# Replacements in a minibinder against a PAS fold-4 domain-containing protein

The target was a PAS fold-4 domain-containing protein from Budviciaceae.

Target sequence: MESMDLDILAKKLKSLTVKMPIEVLALWEASEDAWCLKSIDGTIIYVNKSYHDLITPISLKKESSLRPFREIIKDHDNMVRLKGLKVEAVGVLALHDGKELRAFFCERMPFYNRNAKVSGIISHIGTLNAITPNFFI

Starting binder sequence: MIYDLFIVNGDSSLRIRIDEDRPDKVEAWLNGKLRYAGREAVEILLAIYNNPRSPEELRRGARRLLEIIRRAR

Here is the predicted structure of the unmutated complex.
Amino acid sequence: MESMDLDILAKKLKSLTVKMPIEVLALWEASEDAWCLKSIDGTIIYVNKSYHDLITPISLKKESSLRPFREIIKDHDNMVRLKGLKVEAVGVLALHDGKELRAFFCERMPFYNRNAKVSGIISHIGTLNAITPNFFI
Amino acid sequence: MIYDLFIVNGDSSLRIRIDEDRPDKVEAWLNGKLRYAGREAVEILLAIYNNPRSPEELRRGARRLLEIIRRAR
Repeated sequence: MESMDLDILAKKLKSLTVKMPIEVLALWEASEDAWCLKSIDGTIIYVNKSYHDLITPISLKKESSLRPFREIIKDHDNMVRLKGLKVEAVGVLALHDGKELRAFFCERMPFYNRNAKVSGIISHIGTLNAITPNFFI
Repeated sequence: MIYDLFIVNGDSSLRIRIDEDRPDKVEAWLNGKLRYAGREAVEILLAIYNNPRSPEELRRGARRLLEIIRRAR
């Protein structure tokens, strides 16, 4: 795990459209778990290294077979941004026509501004495991 | 708080959702549509939990949801 460079973190904080304490970003950069901050409209503002390496490649896939997964994630984000609800989820996603399975533990929670208004969505993925394909057989 | 368990394989999906404030209203969604609620949704959770092919992550998730339902009684 790389040490956090405070100058790099400060530059990331300055560029964010949503204010985030530097201490939180430092914890996320040190974490092996995947962390993401989205704006209220769903635009990704910040991801840590783990999220970038493990989750972003999956999110860039535009295969039609991923549409139900994208719809579930969008619904989770909507519960957070519209209702202020925390969501915990466990899931399995089949990739490459079932030849690769990934299991997830994830949670999503509201990020509040100083006026106690939901201003963003925090996503945390604590596990992302390859699992054997025989679950579907 | 919302607890969710989902399985996606191609165009097929299963999703079980519990609102912690209304745990008697557990819902099961198939292919993006609400199909079952209450007892039928609980039976799906039990099937996942008891299936020897279930990945450990799913089995643990199903147990967690079942515990939430039982504590609400």

All structures were predicted, and each effect was judged by comparing computed interfaces, not by measurement.

## V8M+N9L+R53Y

This mutant scored far below the starting design and was dropped. In the binder's first strand, Met8 kept valine's contacts and added target Ile72, while Leu9 lost target Ala94. Loop residue Tyr53 lay against target Asn134 and Phe135, which arginine had only grazed. Elsewhere, binder Phe6 and Arg15 lost packing with target His76 and Asp75, respectively, suggesting a disturbed fit that could not be traced to one replacement.

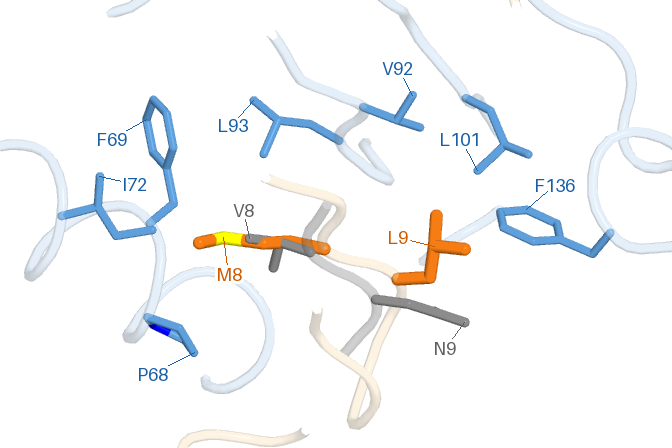
V8M+N9L, with old side chains in gray, new ones in orange, and target residues including Pro68, Phe69, Ile72 and Phe136 in blue. Only one of the repeated predictions is pictured each time, with dashes for its possible hydrogen bonds; a bond that most other predictions lack is treated as absent in the text.

## D4H+G10W+S54F

D4H+G10W+S54F was predicted to diminish binding greatly. Binder Asp4, in the first strand, had hydrogen-bonded to target His76, while loop residues Gly10 and Ser54 had only brushed the target. The mutant could not be placed reliably, so its contacts were unknown; the larger rings may have crowded the interface or distorted the loops.

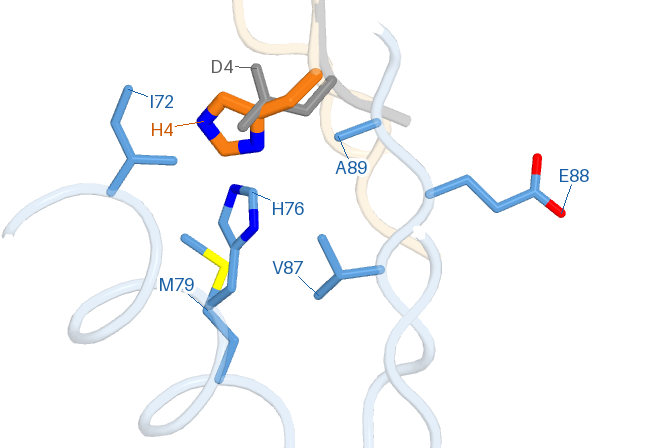
D4H with target residues including Ile72, His76, Glu88 and Ala89.

## I44V+S54A+I69V

These replacements were predicted to be neutral and were not kept. Binder helix positions 44 and 69 had no stable target contact before or after. Ala54 settled against target Phe135, while binder Arg15 lost its packing with target Asp75.

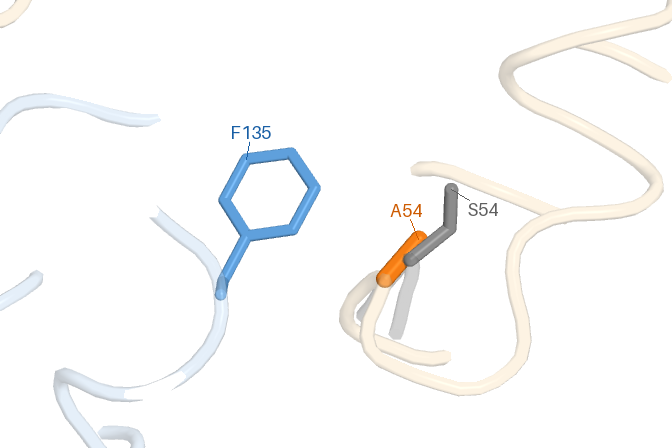
S54A beside target Phe135.

## R53A+L58F+R64L

R53A+L58F+R64L came out behind the starting design in the prediction. In the binder's second helix, Leu64 could not replace arginine's salt bridge to target Glu88, and Phe58 kept target Val92 but lost Phe135. Ala53 gave up light contacts with the target's C-terminal tail. Losses of both charge pairing and nonpolar packing may have contributed.

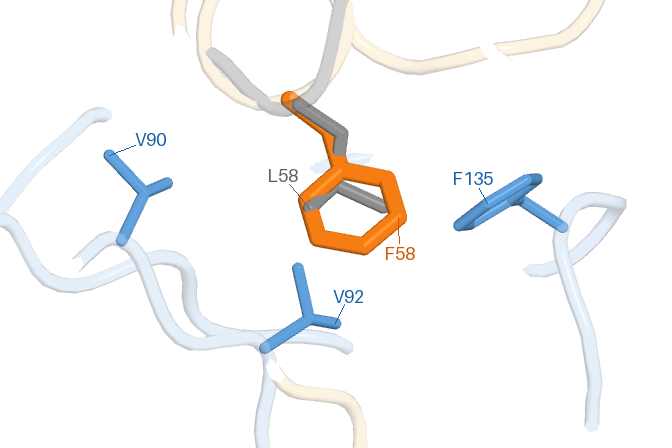
L58F with target Val90, Val92 and Phe135.

## L5K+R53F+R64F

The prediction rated this mutant strongly deleterious, and gave it no dependable binding geometry. Lys5 put a charge in the binder's first strand where leucine had lain near the nonpolar target Val90. Phe64 removed the charge that had paired with target Glu88, and Phe53 replaced a peripheral loop arginine. Their separate effects were unresolved.

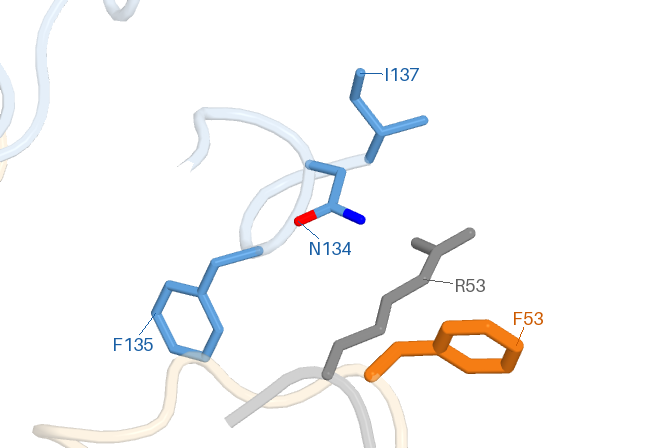
R53F, laid onto the earlier design's pose, with target Asn134, Phe135 and Ile137.

## Y3R+F6W+R60F

Y3R+F6W+R60F was predicted to boost binding and became the running best. In the binder's first strand, Arg3 retained tyrosine's packing against target Glu88 and added a salt bridge. Trp6 kept the backbone hydrogen bonds to target Val90 and Val92 and the contacts with Phe69, Ile72 and Gly91, but traded His76, Ala89 and Val90 packing for Leu93 and Phe104. Its larger ring plausibly filled the hydrophobic space between the target's helix and sheet more fully.

In the second helix, binder Phe60 reached target Leu128, Phe135 and Phe136, where arginine had made no lasting contact. Each replacement gained something, so none could be credited alone.

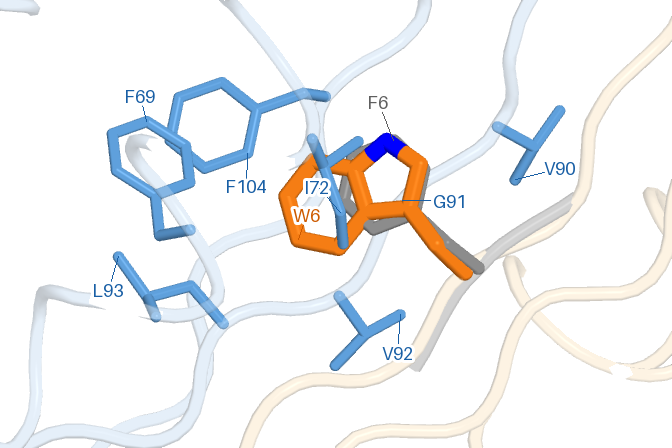
F6W among target residues including Phe69, Ile72, Leu93 and Phe104.

## R59D

On its own, R59D scored far below the running best. Arg59, in the binder's second helix, had no stable target contact, and aspartate merely grazed target Leu101. However, the binder shifted: its Arg63 reached target Gly98 and Leu101, while its Arg3, Asp4 and Glu57 lost packing with target Glu88, Ala89 and Ala103, respectively. The charge reversal therefore seemed to act indirectly.

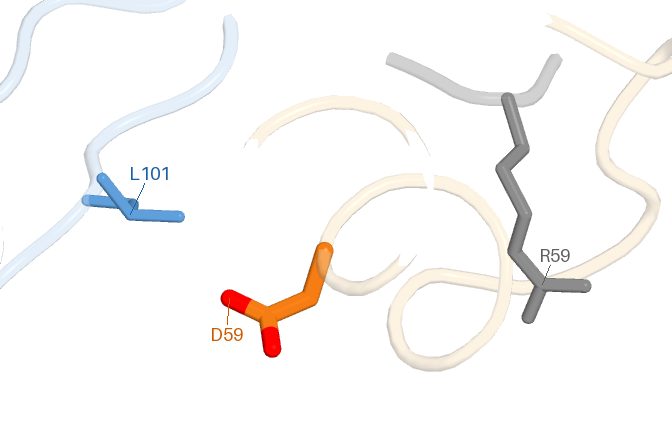
R59D near target Leu101, with the old binder laid onto the new pose.

## I7L+D11M+F60M

This mutant finished level with the running best and was set aside. Binder Leu7, in the first strand, and Met11, in the following loop, firmed up marginal contacts with target Val92 and Pro68, respectively. Met60 lost the target's tail phenylalanines and only skimmed Leu128. The changes may have cancelled, or each may have mattered little.

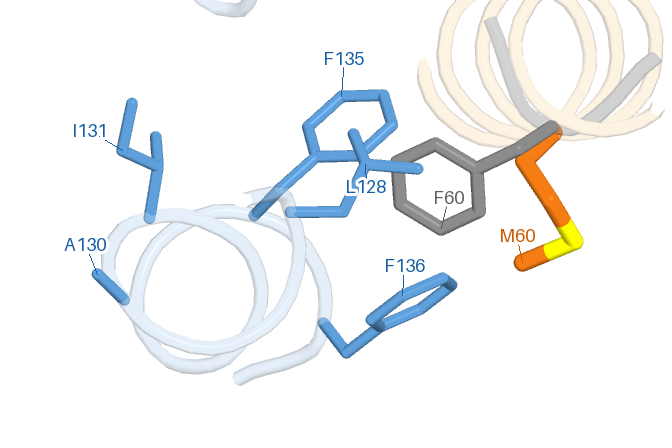
F60M with target residues including Leu128, Phe135 and Phe136.

## V8A

V8A was predicted to be neutral, and valine stayed. Binder Ala8 lost target Pro68 and Leu93 but kept Phe69 and the backbone hydrogen bonds to Val92 and Ala94. Strand pairing apparently mattered more here than side-chain size.

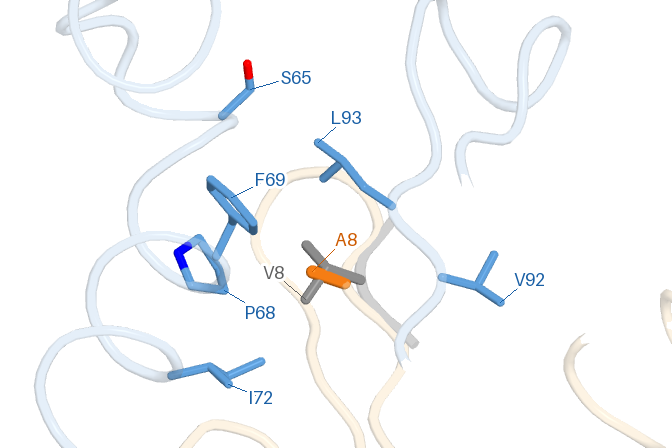
V8A with target residues including Pro68, Phe69 and Leu93.

## M1I+V8I+F60W

M1I+V8I+F60W scored about the same as the running best and was not adopted. At the binder's N terminus, Ile1 preserved contacts with target Lys86 and Glu88, while Trp60 left its predecessor's partners for target Val90 and Phe105. Binder Ile8 added target Ile72, as Met8 had, so that contact alone was unlikely to explain the first mutant's decline. Binder Asp4 also came near the like-charged target Asp75.

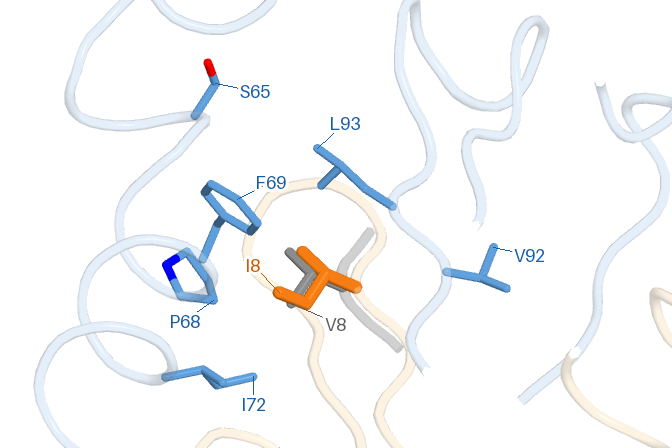
V8I with target residues including Pro68, Phe69, Ile72 and Leu93.

## R15Y+F60H+R64M

Together, these replacements were predicted to be deleterious. In the binder's second strand, Tyr15 still rested on target Ile72 but lacked the salt bridge to Asp75. Met64 exchanged the salt bridge to target Glu88 for packing with Phe135 and Phe136, and His60 retained only target Phe136. The new nonpolar contacts apparently did not compensate for the lost charge pairs.

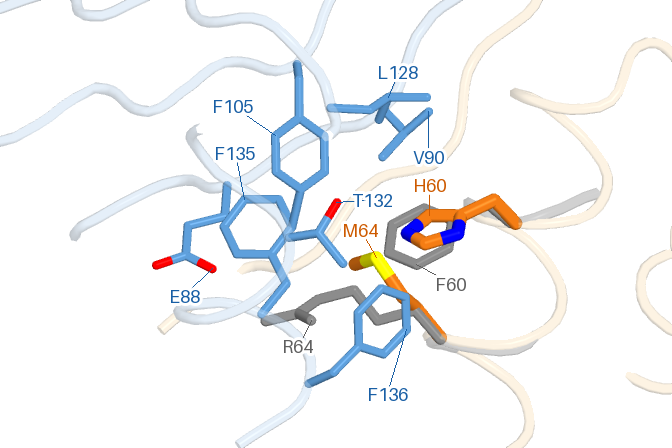
F60H+R64M with target residues including Glu88, Leu128, Phe135 and Phe136.

## D4E

D4E came out ahead in the prediction and was carried forward. Like aspartate, binder Glu4 hydrogen-bonded to target His76 and paired through its backbone with Glu88 and Val90, although it lost packing with Ala89. The longer side chain may have met the histidine at a better angle, but the contacts did not explain the gain.

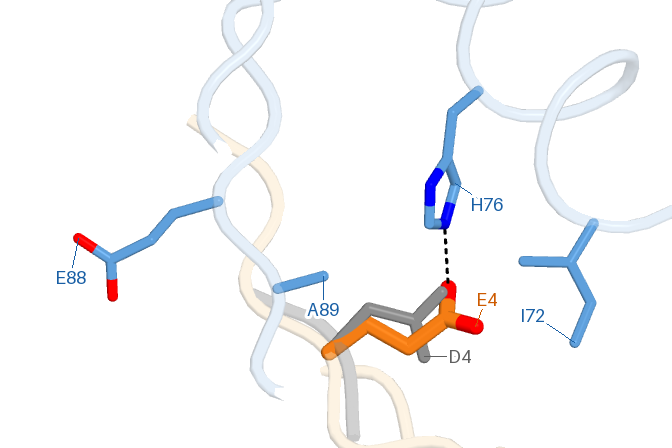
D4E with target Ile72, His76, Glu88 and Ala89.

## I18R+I44V+Y49K

This mutant was predicted to be beneficial and became the running best. In the binder's second strand, Ile18 had made no lasting target contact; Arg18 hydrogen-bonded to the backbone of target Asn134 and Phe135 and lay against Phe136. Arginine's length and hydrogen-bond donors suit the exposed carbonyls of such a tail.

The binder also shifted, bringing its Arg3, Leu5 and Arg64 against target Phe135, Phe136 and Val92, respectively, while its Arg17 left target Met79. Positions 44 and 49, in the binder's first helix, remained without stable contacts. Arg18 was thus the likeliest contributor, although it was never tested alone.

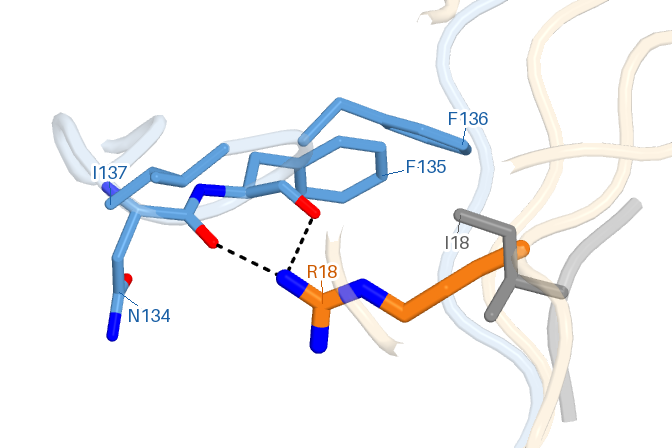
I18R with target Asn134, Phe135, Phe136 and Ile137.

## R3E+E4M+A41S

R3E+E4M+A41S fell far behind the running best in the prediction. Binder Glu3 lost the salt bridge to target Glu88 and the packing with Phe135 and Phe136, touching His76 instead. Met4 lost the hydrogen bond to target His76 and the backbone pairing with Glu88, and Ser41, in the first helix, loosened alanine's contact with target Phe136. Binder Met1 and Ile2 also shed contacts, suggesting that the start of the strand had come loose.

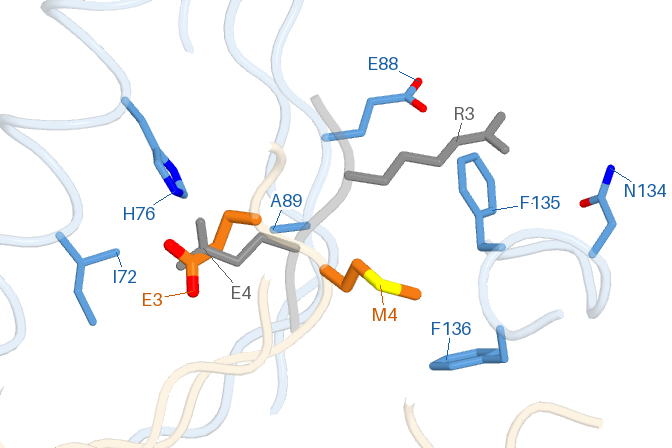
R3E+E4M with target residues including His76, Glu88, Phe135 and Phe136.

## I16V+L65F+R73Q

These replacements were predicted to diminish binding sharply. Leu65, in the binder's second helix, had covered target Val90 and Val92; phenylalanine made no stable contact, perhaps because its ring did not fit. Terminal Gln73 lost arginine's hydrogen bond to the backbone of target Phe136, and second-strand Val16 lost a faint contact with the same residue. Binder Arg64 and Ile68 also left the target's valines, consistent with a displaced helix.

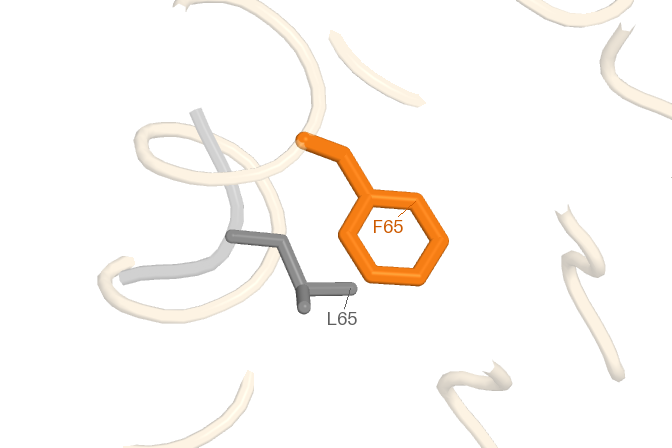
L65F, with the old binder laid onto the new pose and no target residue close enough to draw.

## G10N

G10N scored far below the running best. In the loop after the binder's first strand, Asn10 grazed target Ser65 and Pro68, as glycine had, and also Asp97. Farther away, binder Ile68, Ala72 and Arg73 lost target Leu128, Ile131 and Phe136, respectively. The local contacts did not explain the result, but glycine may have allowed a turn geometry that positioned the rest of the binder.

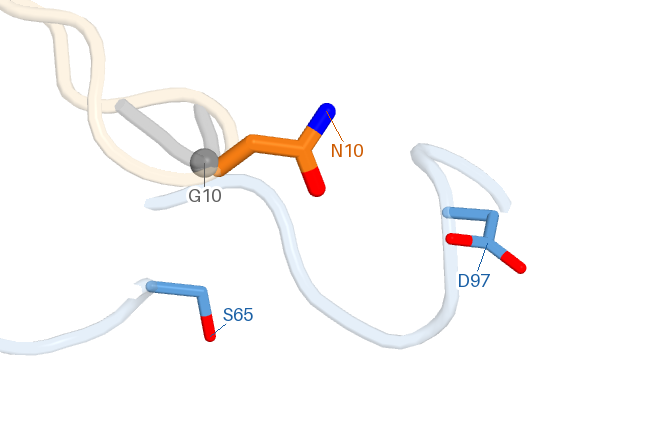
G10N with target Ser65 and Asp97.

## Y3R+D4E+F6W+I18R+I44V+Y49K+R60F

The overall best design carried these seven replacements. It scored far above the start, and its interface was predicted with confidence.

Final binder sequence: MIRELWIVNGDSSLRIRRDEDRPDKVEAWLNGKLRYAGREAVEVLLAIKNNPRSPEELRFGARRLLEIIRRAR

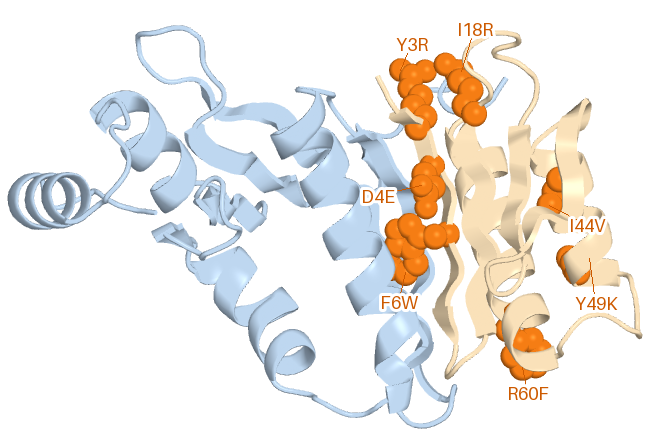
The final complex, with the target in pale blue, the binder in pale orange and side chains that differ from the start as orange spheres.

The predictions favored a binder whose first strand paired, through the backbone of positions 2, 4, 6 and 8, with target Lys86 to Ala94. Along that strand they favored Arg3 opposite target Glu88, Glu4 at target His76, and a large aromatic at position 6 among target Phe69, Ile72, Leu93 and Phe104. Binder positions 2, 5 and 8 were nonpolar, with alanine, valine or isoleucine tolerated at 8.

Beyond the strand, the favored design set Arg15 and Arg17 against target Asp75 and aliphatic Leu65 and Ile68 over target Val90. Binder Arg18 and Arg73 held the backbone of the target's tail, whose Phe136 lay against binder Leu5, Val26 and Ala41.

The clearest things to avoid, according to the predictions, were asparagine in place of binder Gly10 and aspartate at position 59, although both sites had little target contact. Combined mutants also argued against removing the partners of target Asp75, His76 and Glu88, placing a charge at binder position 5, or enlarging Leu65 to an aromatic.